Scientist: The target is a TetR family transcriptional regulator C-terminal domain-containing protein from Streptomycetaceae.

Target sequence: MERLREHFEYLGGDILDNGFVRGCLAGDFGAEVADHNEEIRSAVQRGFDRWASRIRQVLVEAQEAGDLDGALDTTAAALFILSAWEGALIAARADKSAAPVEAFFHIIFGVVLR

Starting minibinder: SLFNMPHPESKSTVLKLLKFAINFSKREKKAAEKSGADDAELIVKRYSEALEKMRKLYKKIKNSKGDVSPEDGKTLFNILFG

Predicted complex (target, then binder):
């Protein structure tokens, strides 16, 4: 669980230190590519799938260690966490505010994965 | 980091993806330069740094004799998702 928190804290540090203009480049152009090039869309999708799979691996390890509810659907949770992160980046950049990123950490680590 | 994943796309796909990402970043940089926004300089810096890395990687992969190496695949992943 700490490994996952550290992962997103590292990513979030760049955003806070750089005026909310940094983020996931693939997330930034993903919607555009979906309308124009299936080969590139599929490659971007596979990249996000690999990221979600690594998140899921950390969640499964936490369940096996007794640190996370064994009933949690780790596939769904990993997809939700990644989607929420990308949404938080979009909102933080649009609002020029840390609040969406802070909400991500509060809900994901304080409620969903408690 | 969770980004240490050895999964190369094909060379053809990687070059197309980099070209798309380069073109996207060029447009965003240009829009920021014209915007007059308070954060325009930071946005220009963001895309300038990404462009430098992507152009370097594009040339390296295009000039290689084989498929995309595991090292270059990890570099690509970190540029796009990190």
């Amino acid at each position: 669980m700490e490994r996952l928190r550290e992962h997103f804290e590292y990513l979030g540090g760049d955003i806070l230190d750089n005026g909310f203009v940094r983020g996931c480049l693939a997330g930034d152009f993903g919607a555009e590519v979906a309308d124009h090039n299936e080969e590139i869309r599929s490659a971007v999708q596979r990249g996000f799938d690999r990221w979600a799979s690594r998140i899921r691996q950390v969640l499964v390890e936490a369940q096996e260690a007794g640190d996370l509810d064994g009933a949690l659907d780790t596939t769904a949770a990993a997809l939700f966490i990644l989607s929420a992160w990308e949404g938080a980046l979009i909102a933080a950049r649009a609002d020029k505010s840390a609040a969406p990123v802070e909400a991500f950490f509060h809900i994901i680590f304080g409620v969903v994965l408690r | 980091s969770l980004f240490n994943m050895p999964h190369p796309e094909s060379k053809s796909t990687v070059l197309k993806l980099l070209k798309f990402a380069i073109n996207f970043s060029k447009r965003e940089k240009k829009a920021a330069e014209k915007s007059g926004a308070d954060d325009a300089e930071l946005i220009v810096k963001r895309y300038s740094e990404a462009l430098e890395k992507m152009r370097k990687l594009y040339k390296k992969i295009k000039n290689s004799k084989g498929d995309v190496s595991p090292e270059d695949g990890k570099t690509l992943f970190n540029i796009l998702f990190g």

All the structures and binding outcomes we discuss are computed, not measured.

How does binding change with R to Y at position 27, I to M at 43 and F to H at 77?

Colleague: Predicted binding erodes sharply. Binder position 27 loses its salt bridge to target E32, and the more polar H77 keeps target W51 but loses G47. Position 43 still meets target V21. Either loss could matter, but the mutations aren't separated.

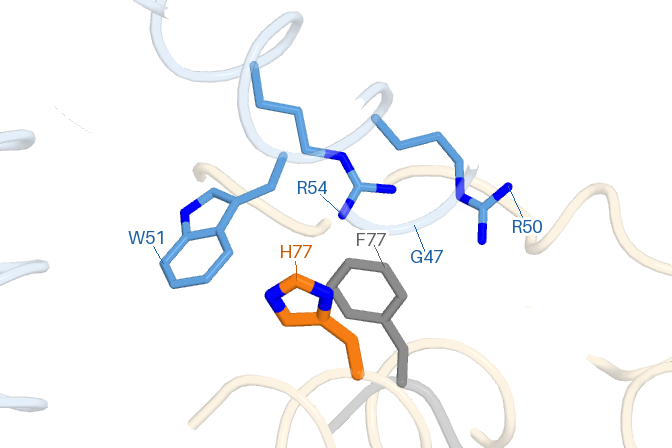
F to H at position 77 near target G47, R50, W51 and R54, with the old side chain gray, the new orange and target residues blue. In every panel, a dashed line is a polar contact in that particular model; the text follows the consensus of the predictions, so the two can differ.

Scientist: Where does F to M at position 24 rank against the incumbent, our starting design?

Colleague: Below it, by prediction. In the binder's first helix, F24 lies against target L25, D28 and F29. Methionine reaches F29 and E32, suggesting that a broad ring covers this patch better than a flexible chain.

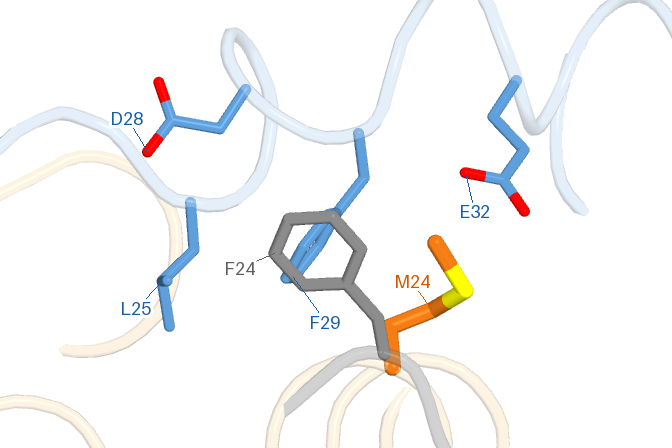
F to M at position 24, with target L25, D28, F29 and E32.

Scientist: True or false: L to W at position 2, M to Q at 5 and H to Q at 7 together beat the incumbent.

Colleague: False, they're expected to tie, so the incumbent stays. Tryptophan adds target R3, L4, I55 and V58 to leucine's H7 and R54. However, binder Q5 only grazes target R54, where methionine rested, and position 7 remains peripheral. Gains and losses in this loop may cancel.

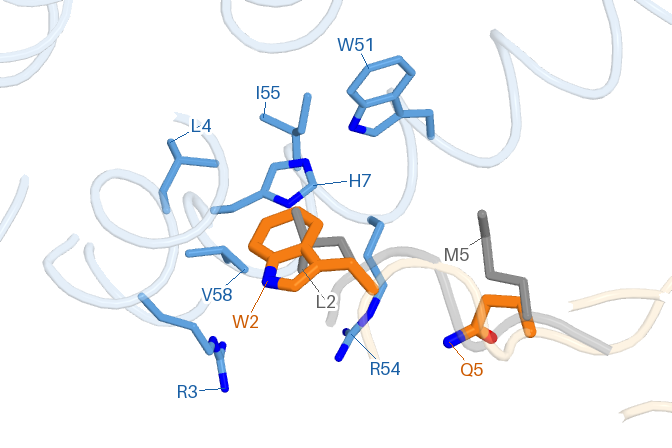
L to W at position 2 and M to Q at 5, near target H7, R54, I55 and V58.

Scientist: What does K to S at position 45 do?

Colleague: It leaves modelled binding about as is. Neither side chain engages the target steadily from this spot in the second helix, which probably explains the indifference.

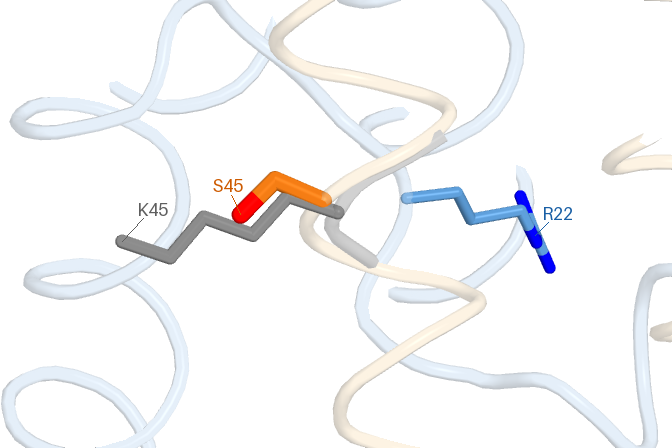
K to S at position 45, with target R22.

Scientist: How would you rank F to Y at position 20, S to P at 25 and Y to D at 47?

Colleague: Below the incumbent in predicted binding. Binder Y20 keeps target F29 and V33 but no longer rests on E32 or I40. Position 47 loses its faint contacts, and neighbouring binder R46 loses its salt bridge to target D28. Proline skims target L25 as serine did, but may strain the first helix. Any of these could contribute.

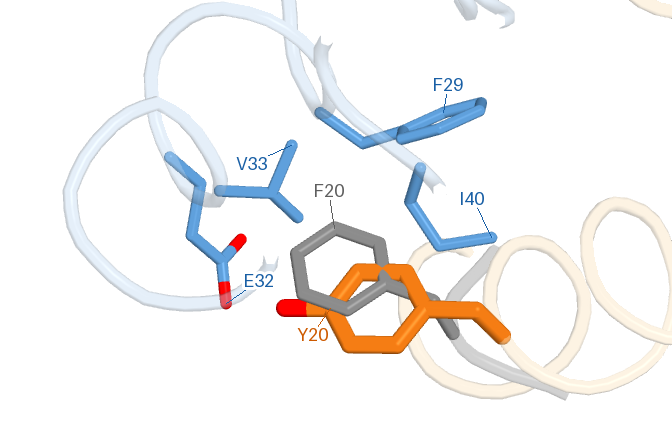
F to Y at position 20, with target F29, E32, V33 and I40.

Scientist: Would F to N at position 81 outperform the incumbent?

Colleague: No, it's predicted to underperform. From the binder's third helix, F81 nestles among target C24, A26, G47, F48 and W51. Asparagine retains only W51 and is probably too small and polar for that hydrophobic pocket.

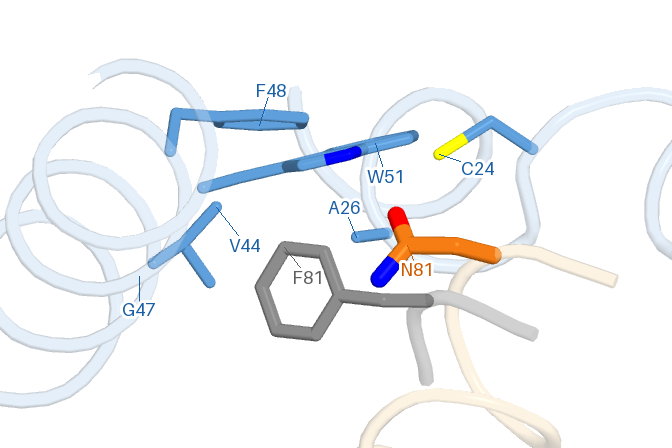
F to N at position 81, with target C24, A26, G47, F48 and W51.

Scientist: What happens with M to G at position 5, E to R at 9 and L to F at 80?

Colleague: Computed binding weakens. Glycine gives up most contact with target R54. Binder E9 paired with target R46 and R50, whereas arginine loses both bridges and brings a like charge. Position 80 keeps its backbone hydrogen bonds to target L25 and A26 and adds packing there, apparently without rescuing the combination.

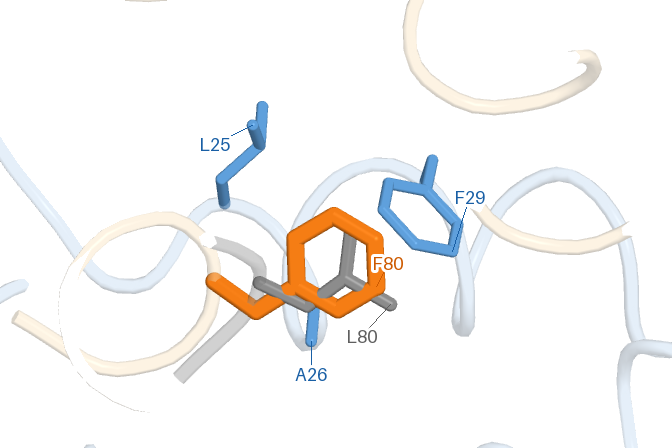
L to F at position 80, with target L25, A26 and F29.

Scientist: Where does L to N at position 17 land?

Colleague: Far below the incumbent in the predictions. Binder L17 sits against target F29 and I40, while asparagine merely brushes I40 and A43. Putting an amide into this greasy contact probably unsettles the interface, and binder R46 also loses hydrogen bonds to the target backbone.

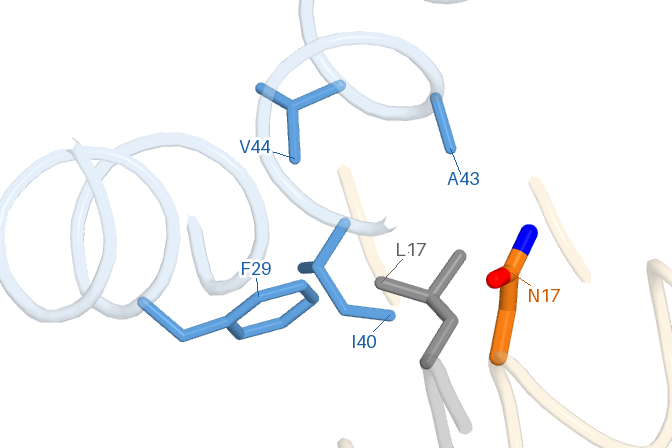
L to N at position 17, with target F29, I40, A43 and V44.

Scientist: True or false: F to L at position 20 beats the incumbent.

Colleague: False, it's expected to bind less well. Leucine holds target F29 and I40 but misses E32 and V33. Being hydrophobic seems insufficient here without a ring's reach.

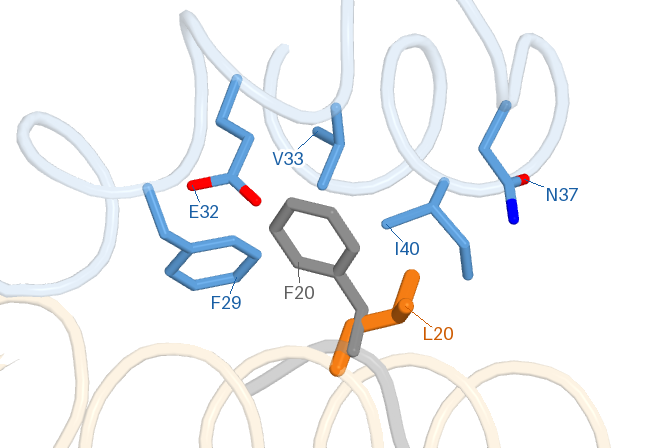
F to L at position 20, with target F29, E32, V33 and I40.

Scientist: How does binding respond to P to K at position 8, F to Y at 20 and G to Q at 82?

Colleague: Predicted binding improves, and this variant becomes the incumbent. Binder K8 leans on target R50 despite their like charges, where proline had no stable contact. Terminal Q82 reaches target L11 and W51, where glycine hardly met L11. Binder Y20 again touches target F29 and V33. That tyrosine also appeared in a losing variant, so the added loop contacts may matter, though no mutation is isolated.

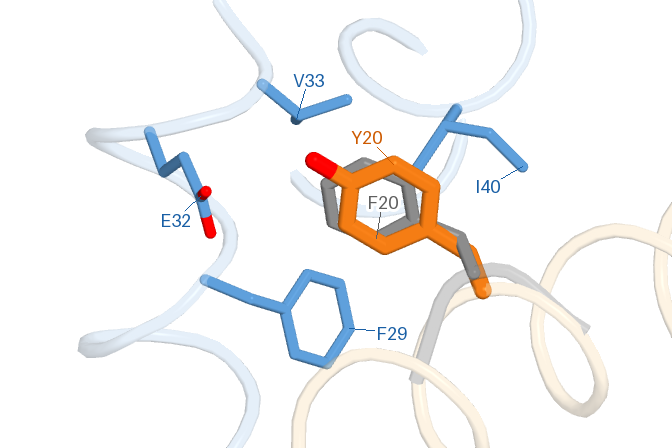
F to Y at position 20, beside target F29, E32, V33 and I40.

Scientist: How does R to W at position 46 rank against this new incumbent?

Colleague: About level, as modelled, so it isn't kept. The binder's arginine now bridges to target D14 and touches N18 and V21, while tryptophan lies on V21 and R22. That salt bridge appears replaceable.

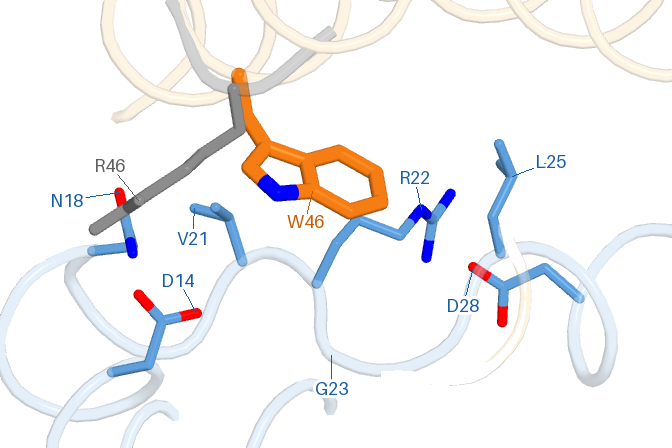
R to W at position 46, near target D14, N18, V21 and R22.

Scientist: Would F to Y at position 24 come out ahead?

Colleague: No, the prediction is a tie. Both rings cover target L25, D28, F29 and E32. Alongside the methionine result, this suggests that the ring matters and the hydroxyl adds little.

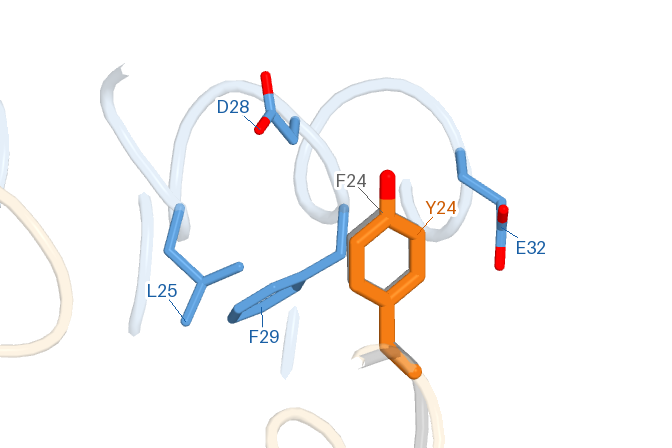
F to Y at position 24, with target L25, D28, F29 and E32.

Scientist: What's the effect of L to I at position 17, A to E at 50 and Q to R at 82?

Colleague: Computed binding hardly moves, and the incumbent stands. Position 17 trades target F29 and I40 for A43, but stays hydrophobic, perhaps explaining why isoleucine is tolerated where asparagine isn't. Position 50 remains marginal. Binder R82 exchanges packing on target L11 and W51 for a salt bridge to D14 and a backbone hydrogen bond to W85. Opposing effects could be hidden.

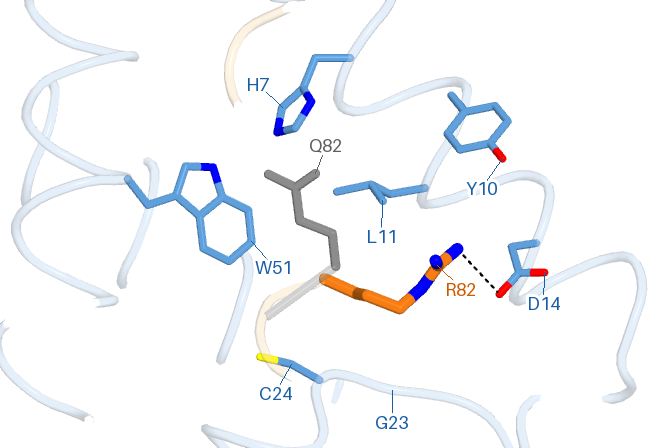
Q to R at position 82, near target L11, D14 and W51.

Scientist: Where would you place E to K at position 9?

Colleague: Below the incumbent in expected binding. The salt bridges to target R46 and R50 vanish, and lysine finds no lasting partner. This lone charge reversal agrees with the earlier arginine variant: the basic patch seems to prefer an acid.

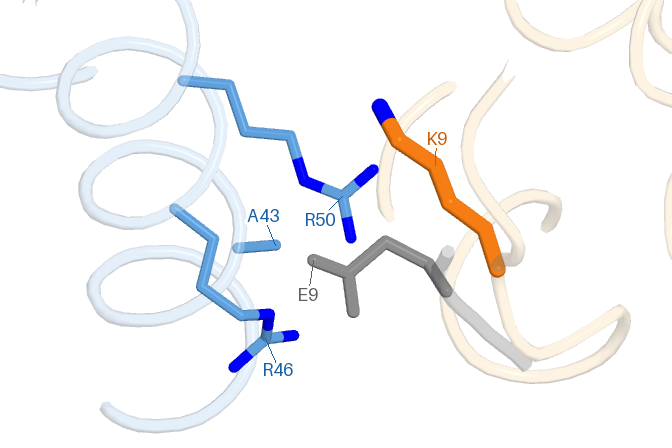
E to K at position 9, with target A43, R46 and R50.

Scientist: True or false: F to Y at position 3 outperforms the incumbent.

Colleague: False, they're predicted to tie, so phenylalanine stays. It touches target L4, H7, W51, R54, I55 and V58, while tyrosine keeps only R54. The contacts don't explain why that costs so little.

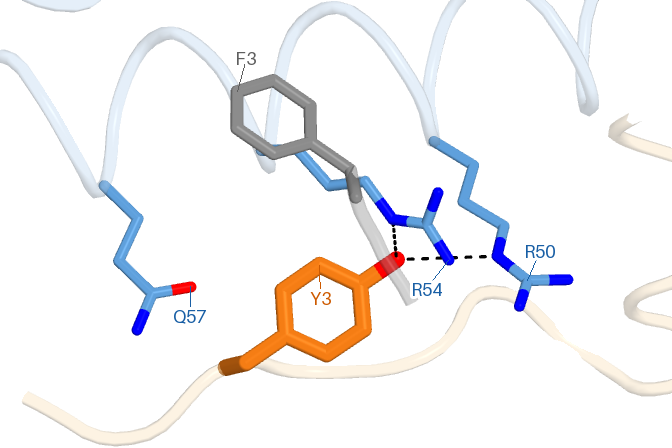
F to Y at position 3 near target R50, R54 and Q57, with the old binder overlaid on the new pose.

Scientist: How does L to I at position 2 change binding?

Colleague: It boosts predicted binding and is kept. Leucine only skirts target H7 and Y10, whereas isoleucine rests on V58 and hydrogen bonds through its own backbone to target R54. Branching nearer the backbone may settle this loop into a better arrangement.

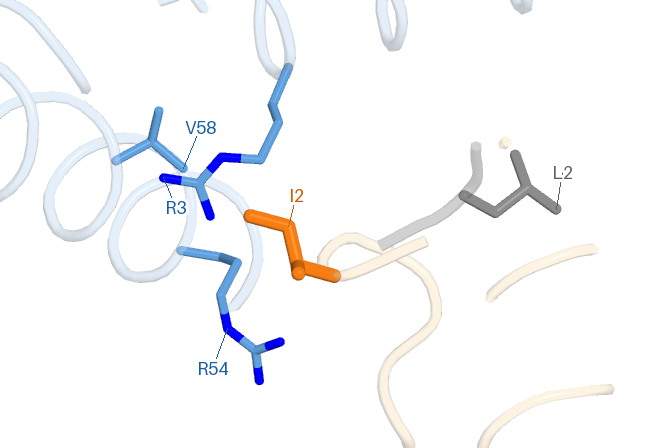
L to I at position 2 near target R3, R54 and V58, with the old binder overlaid on the new pose.

Scientist: Which design is best overall?

Colleague: The one carrying I2, K8, Y20 and Q82. It ranks far above the start in predicted binding, with a confidently modelled interface.

Final sequence: SIFNMPHKESKSTVLKLLKYAINFSKREKKAAEKSGADDAELIVKRYSEALEKMRKLYKKIKNSKGDVSPEDGKTLFNILFQ

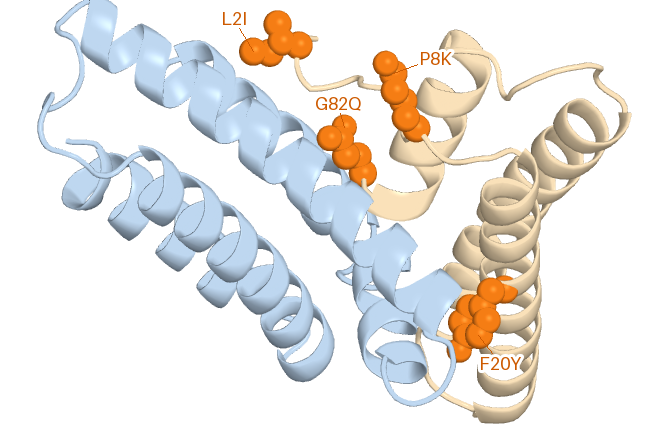
The final complex, with the target pale blue, the binder pale orange and side chains that differ from the start as orange spheres.

Scientist: So what does this target want from a binder?

Colleague: The predictions favor a hydrophobic face around target F29, with an aliphatic side chain at binder position 17 and aromatic rings at 20 and 24. They also favor phenylalanine at 81 against target F48 and W51, an acid at 9 facing target R46, and isoleucine at 2 beside target V58. Binder K8, Y20 and Q82 are supported only as a set, and the case for keeping R27 and F77 also rests on a combined variant.

They disfavor asparagine at binder positions 17 or 81, losing the rings at 20 or 24, and positive charge at 9. Extra contacts alone, as in the variant with tryptophan at 2, don't guarantee better predicted binding.